# Shaping an antibody Fv against a bacterial capsular biosynthesis protein

The surface covered by this antibody combines helices with neighbouring loops, and mixes hydrophobic side chains, charged groups and exposed backbone. It belongs to a bacterial capsular biosynthesis protein. All structures and binding effects described here come from computation, and none has been measured.

Target sequence: MMDSFKEGGKKFVFDIDGVIALKREDLDYSQAQPNEKMIRIINALHDMGNTIALFTARGYVTGIDWSDVTKDQMERWGVKYDKLIMGKPNADYYVDDKNLNVEQLYDIFEE

Starting Fv: VH: EVQLVESGGGVVQPGGSLRLSCAASGFTFSDYNMSWIRQAPGKGLEWVSGILKLLNYTYYRDSVKGRFTISRDNSRKTLYLQMNSLRAEDTAVYYCAREIGSTPGDDALGYWGQGTTVTVSS VL: DIVMTQTPLSLPVTPGEPASISCRSNQDLSELTGNISLEWYLQKPGQSPRLLIYKVSNRASGVPDRFSGSGAGTDFTLRISRVEAEDVGVYYCMQKYKRQTTFGQGTKVDIK

Co-folded model of the target and the binder:
């Protein structure tokens, strides 16, 4: 069962848009709004002693560098993270054997 | 108005036990992370233990781990610190504290009680 | 383990003059986390601690604007632009990183 994160020492990689930020239809990430439920979960995981990396496809298609906007948003929204990684390939689907979806996290944390 | 009132302090011999209580009012108790902080006579502040809103997850400074247990009862709006196997170095004023907000990023300790004194003497 | 070291430990002040307190970590906090939880607290004589500054530079509600926080990396500073008699007490910095919550030793501010 997914309870070992309470001991700390696990590494989590989170997407931003649709996860930490509410999903938008356009590519103007300066307008993004926080997903407070997910941010509370991320901050609890970090407080428990886990490592949090953020990995985003922002700017992959357009070539626009959104890193400063993204860092400012994470700071203003109070997100606790250890690393921000740009350059996630844009894709229609991500397939991974270690994947957790947003709803699984909500269920685990009873959000 | 947010209020935190500690109680349960006293004089106890080494190896003894005490349970501290922190009665809370003026806010939705279950919505906030909370902590215990202590201050030995003439010394500085020392964080002891915390409890998160999510999962009621508890964590401790190393020197009290296994001896102290933080807990809370949401129906009584009370935070507890069960202290077992007390040592002379546990002598301190114990404060409970609440974070300034429940919004992400509002995790500073904005509200403090007046403290309760624990004396561990041989 | 993260250790927070305050200097000076004792700071005699003259009302109306500026004052400055340093807090230094043994690890670069900006390299550990993208969002630094560095706070300042004041404990006035006979009182419980009071939050002054959080996230390095944000003043808590009701804190006068003569108090300011700054810093990055390993070095953080609390400044009082014009000390008042009511500012006497012990000032503590505090950092939070995962399971580590650490206060500095405290800086006692007194009138000369």
């Amino acid at each position: 069962m997914m309870d070992s994160f309470k001991e700390g020492g696990k590494k989590f990689v989170f997407d931003i848009d649709g996860v930490i930020a509410l999903k938008r239809e356009d590519l103007d990430y300066s307008q993004a709004q926080p997903n407070e439920k997910m941010i509370r979960i991320i901050n609890a995981l970090h407080d428990m002693g886990n490592t949090i990396a953020l990995f985003t496809a922002r700017g992959y298609v357009t070539g626009i560098d959104w890193s400063d906007v993204t860092k400012d948003q994470m700071e203003r929204w109070g997100v606790k993270y250890d690393k921000l990684i740009m350059g996630k390939p844009n894709a229609d689907y991500y397939v991974d054997d270690k994947n957790l979806n947003v709803e699984q996290l909500y269920d685990i944390f009873e959000e | 108005e947010v209020q935190l009132v500690e109680s349960g302090g006293g004089v106890v011999q080494p190896g003894g036990s005490l349970r501290l209580s922190c009665a809370a009012s003026g806010f939705t108790f279950s919505d906030y992370n909370m902590s215990w902080i202590r201050q030995a006579p003439g010394k500085g502040l020392e964080w002891v233990s915390g409890i998160l809103k999510l999962l009621n997850y508890t964590y401790y400074r190393d020197s009290v781990k296994g001896r102290f247990t933080i807990s809370r009862d949401n129906s009584r709006k009370t935070l507890y610190l069960q202290m077992n196997s007390l040592r002379a170095e546990d002598t301190a004023v114990y404060y409970c504290a609440r974070e300034i907000g429940s919004t992400p990023g509002d995790d500073a300790l904005g509200y403090w009680g007046q403290g309760t004194t624990v004396t561990v003497s041989s | 383990d993260i250790v927070m070291t305050q200097t000076p430990l004792s700071l005699p002040v003259t009302p109306g003059e500026p004052a400055s307190i340093s807090c230094r970590s043994n690890q670069d906090l900006s390299e550990l986390t993208g969002n630094i939880s560095l706070e300042w607290y004041l404990q006035k004589p006979g009182q419980s601690p009071r939050l002054l500054i959080y996230k390095v530079s944000n003043r808590a509600s009701g804190v006068p604007d003569r108090f300011s926080g700054s810093g990055a990396g390993t070095d953080f500073t609390l400044r009082i632009s014009r000390v008042e008699a009511e500012d006497v007490g012990v000032y503590y910095c505090m950092q939070k990183y995962k399971r580590q919550t650490t206060f500095g030793q405290g800086t006692k501010v007194d009138i000369k």

Binder residues carry the label HC (heavy chain) or LC (light chain) and are numbered sequentially along each chain. Unlabelled residues belong to the target. Each candidate is built from, and compared with, the baseline, meaning the best design so far.

At the outset, CDR-H2 lies against the helix running from E36 to M48 and reaches F5, K6 and F109. CDR-H3 meets the same helix and K80. CDR-L1 follows the backbone of V79 and Y81, while CDR-L3 touches residues including H46, G49 and T51.

## Around R40, G78 and K80

The first candidate, HC K53Y, ranks far better than the starting design. The CDR-H2 lysine sits close to R40, putting positive charges side by side. Tyrosine only grazes R40, so the gain probably owes more to relief of repulsion than to new packing. Nearby contacts also shift, and the backbone of HC G101 gains a hydrogen bond to R40. This candidate becomes the baseline.

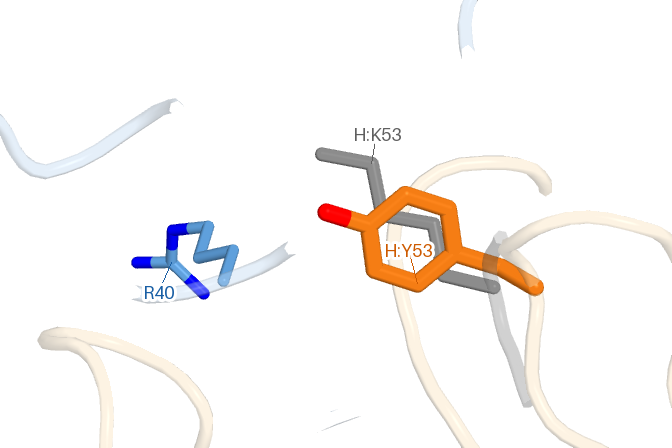
HC K53Y beside R40, with the old side chain in gray, the new one in orange and target residues in blue. Dashes in these pictures mark polar contacts in a single prediction; the text follows the consensus of the predictions, so the two can differ.

LC S37N is expected to reduce affinity sharply. The CDR-L1 serine just brushes K80, and asparagine makes no lasting contact with the target. Elsewhere, LC T33 loses its hydrogen bond to the Y81 backbone, and HC S102 loses one to R40. The larger side chain may disturb how the loops sit, although the local contact hardly explains so large a drop. Serine stays.

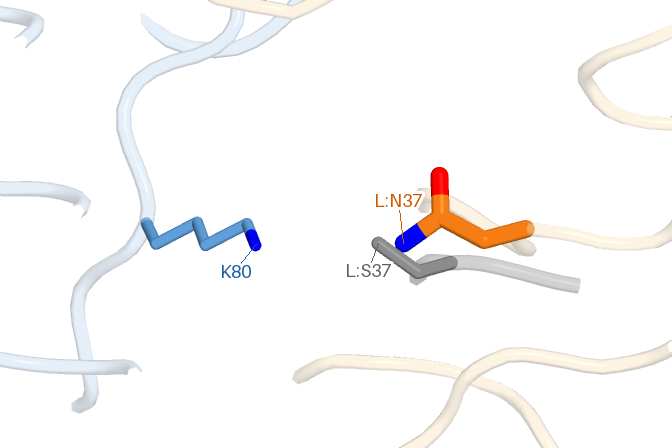
LC S37N shown with target K80.

HC G105S also scores far below the baseline. This CDR-H3 glycine lies at the edge of contact with N43 and G78. With serine, the complex has no reliable modelled arrangement, so the cause is unclear and the swap is dropped.

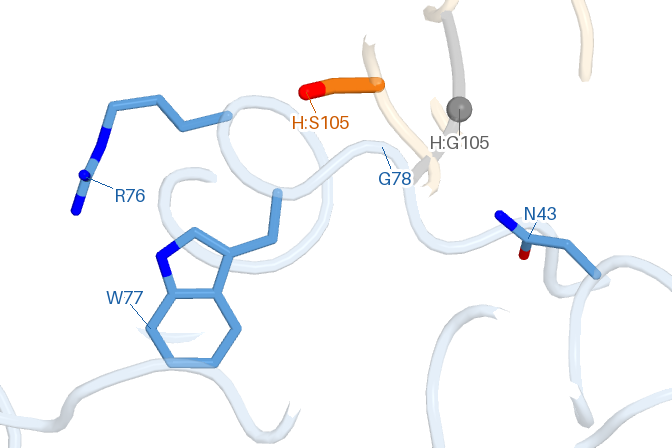
HC G105S with target N43, R76, W77 and G78.

With HC D107N, predicted binding is greatly reduced. The CDR-H3 aspartate forms a salt bridge with K80, though it also lies near the like-charged D47. Asparagine keeps the shape but removes the charge, and the antibody can no longer be placed with confidence. The attraction to K80 seems to outweigh any repulsion from D47, and aspartate is retained.

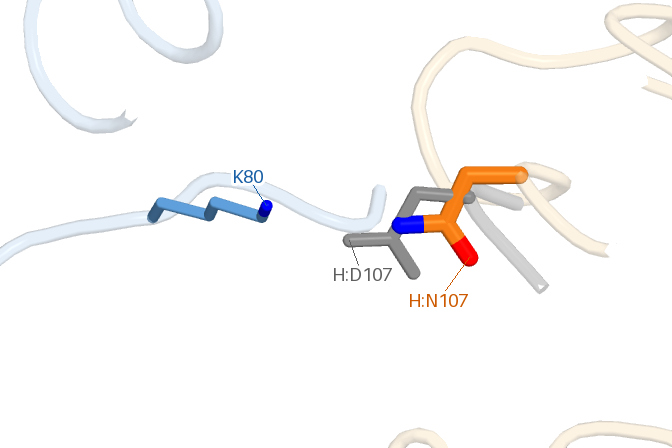
HC D107N next to target K80.

## The hydrophobic patch around A44

HC L54T ranks far worse than the baseline. The CDR-H2 leucine rests against R40, I41, A44 and F109, a largely nonpolar surface that includes the arginine's hydrocarbon stem. The threonine candidate yields no dependable binding geometry. A shorter, more polar side chain plausibly leaves this patch poorly covered, and leucine remains.

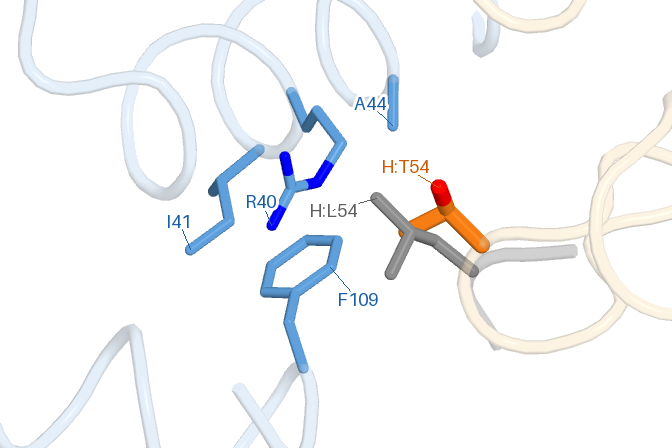
HC L54T among target R40, I41, A44 and F109.

Predicted binding also falls steeply with HC L52R. This neighbouring leucine nestles against A44, D47 and M48. Arginine could in principle pair with D47, but no convincing complex emerges. The likely difficulty is fitting a long, charged side chain against alanine and methionine. The baseline is unchanged.

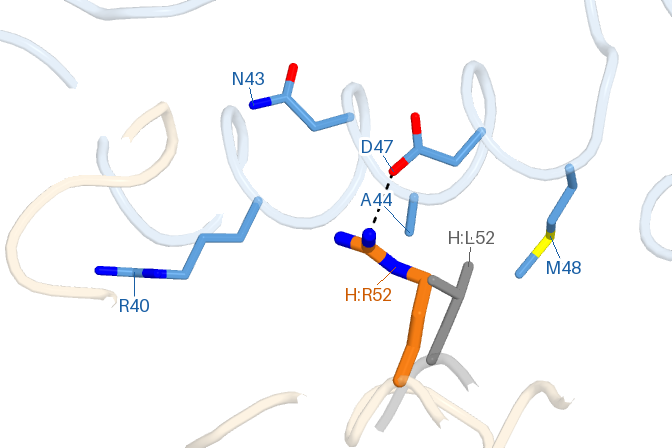
HC L52R with target R40, N43, A44, D47 and M48.

## The stretch from R76 to D82

LC G34A is expected to enhance affinity. The CDR-L1 glycine makes a backbone-to-backbone hydrogen bond with Y81. Alanine preserves that bond and adds a methyl group that packs against the same residue, a plausible source of the gain. At D82, LC T33 gains a hydrogen bond while LC K98 loses a salt bridge. The swap joins HC K53Y in the baseline.

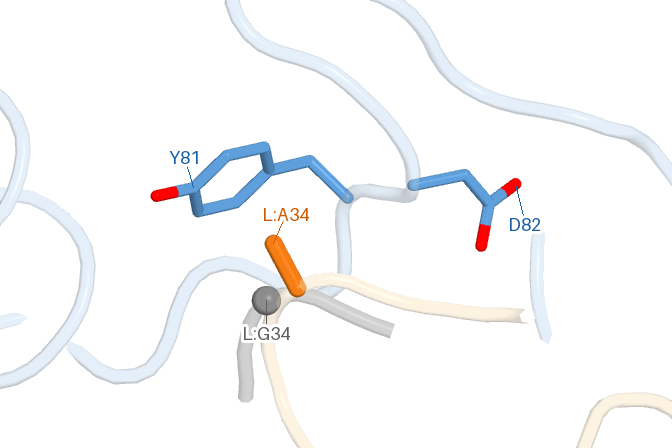
LC G34A beside target Y81 and D82.

HC G105I + LC N58R scores above this new baseline. Where glycine scarcely reached the target, isoleucine packs against R76 and G78. In CDR-L2, an asparagine with no stable contact becomes an arginine that only skims R76. HC D107 also ceases to sit near D47. The added packing is an attractive explanation, since isoleucine offers nonpolar reach that the earlier serine lacked, but the credit cannot be divided between the swaps. Both are carried forward.

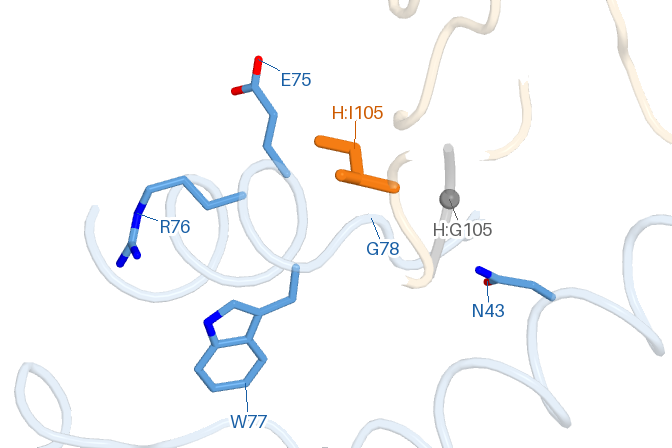
HC G105I with target N43, E75, R76, W77 and G78.

## The heavy-chain footprint, from K6 to K80

HC L55D ranks worse than the baseline. The CDR-H2 leucine lies against F5, K6 and F109. Aspartate still touches K6 and F109 and forms a salt bridge with K6, but loses F5. The new ion pair apparently does not repay the lost packing and the cost of placing a charge beside aromatic rings. Leucine is kept.

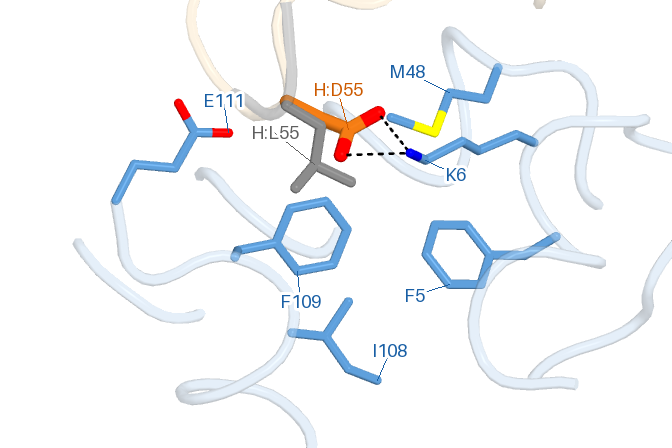
HC L55D with target F5, K6, M48, I108, F109 and E111.

For HC P104L, predicted binding is much reduced. The CDR-H3 proline fits against E36, I39 and R40, whereas leucine contacts P34, E36 and W77. The hydrogen bond from HC G101 to R40 disappears, as does the packing of HC I105 on R76. New light-chain interactions with E75 and D47 do not make up the difference. Proline probably holds the loop in a shape that serves its neighbours, and it stays.

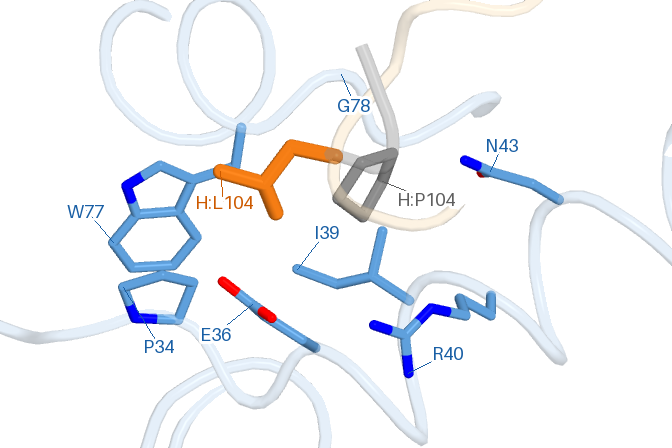
HC P104L with target P34, E36, I39, R40, N43, W77 and G78.

HC Y57S scores below the baseline. The CDR-H2 tyrosine packs against K6 and M48 and hydrogen-bonds to the K6 backbone. Serine touches both residues but loses the bond. Although HC L55 gains a hydrogen bond to K6, it gives up F5, and light-chain bonds to D82 and M48 also vanish. Tyrosine's length and broad ring appear to suit the site better, so it is retained.

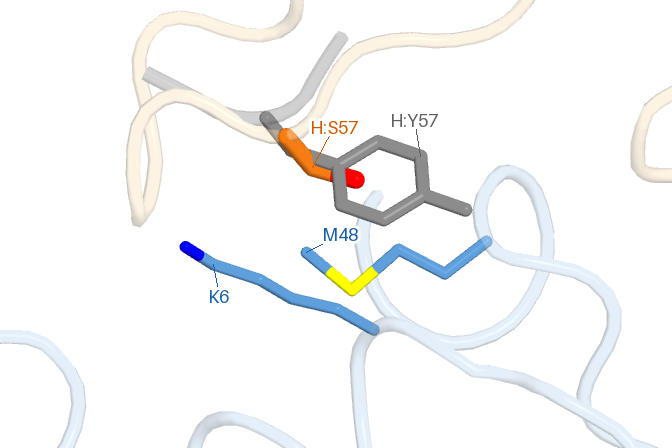
HC Y57S beside target K6 and M48.

HC I105R leaves predicted binding essentially unchanged. Arginine keeps the isoleucine's contact with G78 and replaces packing against R76 with a hydrogen bond to its backbone, while HC S102 loses its bond to R40. These changes seem to balance, suggesting that reach matters more here than strict hydrophobicity. Isoleucine remains in the baseline.

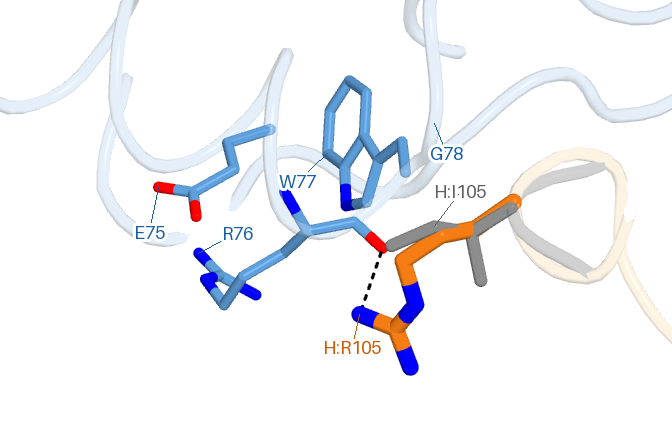
HC I105R with target E75, R76, W77 and G78.

HC L54I + LC L32F ranks far worse. Isoleucine touches R40, I41, A44 and F109 just as leucine does, and in CDR-L1, phenylalanine packs against D82, which the original leucine hardly reached. However, HC L52 loses contact with D47, and the hydrogen bonds from HC G101 to R40 and LC T33 to D82 are lost, despite a new backbone bond between LC R99 and D47. Either the altered branching or the bulky ring could be displacing neighbours. Neither swap can be singled out, and neither is kept.

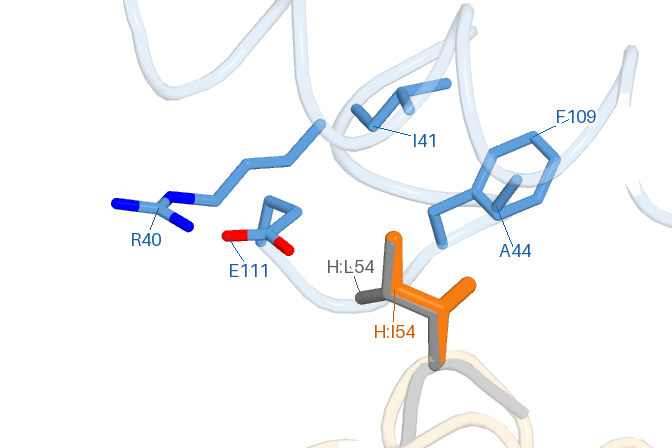
HC L54I among target R40, I41, A44, F109 and E111.

HC D107I is expected to reduce affinity. Isoleucine packs against K80 but cannot replace the salt bridge, and HC S102 loses its hydrogen bond to R40. Together with the asparagine result, this points to the value of a negative charge here, although the contacts do not explain why isoleucine suffers less. Aspartate stays.

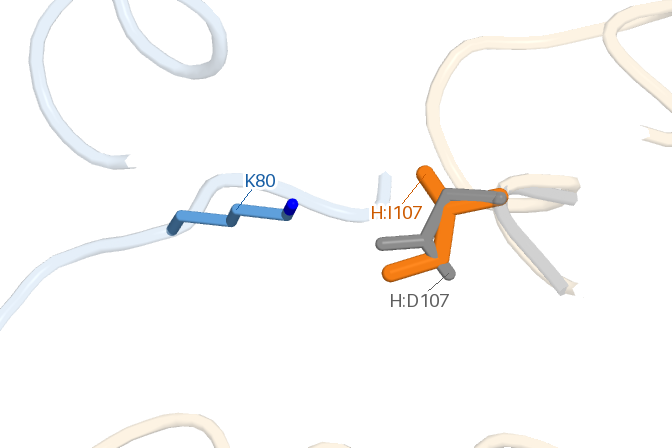
HC D107I next to target K80.

## The resulting complex

The best design overall is HC K53Y + HC G105I + LC G34A + LC N58R. It ranks far better than the starting Fv, and its interface is predicted with confidence.

Final Fv: VH: EVQLVESGGGVVQPGGSLRLSCAASGFTFSDYNMSWIRQAPGKGLEWVSGILYLLNYTYYRDSVKGRFTISRDNSRKTLYLQMNSLRAEDTAVYYCAREIGSTPIDDALGYWGQGTTVTVSS VL: DIVMTQTPLSLPVTPGEPASISCRSNQDLSELTANISLEWYLQKPGQSPRLLIYKVSRRASGVPDRFSGSGAGTDFTLRISRVEAEDVGVYYCMQKYKRQTTFGQGTKVDIK

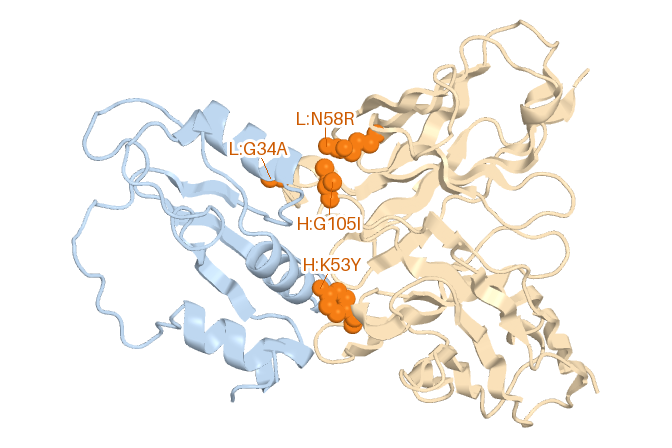
The whole final complex, with the target in pale blue, the binder in pale orange and side chains that differ from the start as orange spheres.

## What this target asks of a binder

The predictions favor a hydrophobic CDR-H2, with HC L52, HC L54 and HC L55 covering I41, A44, M48, F5 and F109, and HC Y57 reaching the K6 backbone. Beside R40, they prefer neutral tyrosine to lysine at HC 53.

In CDR-H3, they favor proline at HC 104, aspartate at HC 107 to pair with K80, and a side chain at HC 105 that reaches R76 and G78. Isoleucine and arginine do about equally well there, both assessed alongside LC R58.

In the light chain, the favored arrangement keeps serine at LC 37 and the CDR-L1 hydrogen bonds to the V79 and Y81 backbone, with alanine at LC 34 adding packing. LC Y97, LC K98 and LC R99 also contact the target, though no swap tests them.

The modelled results argue against charged or small polar replacements for the CDR-H2 leucines, serine at HC 105, loss of the charge facing K80, and bulk that gains a local contact while disrupting neighbouring hydrogen bonds.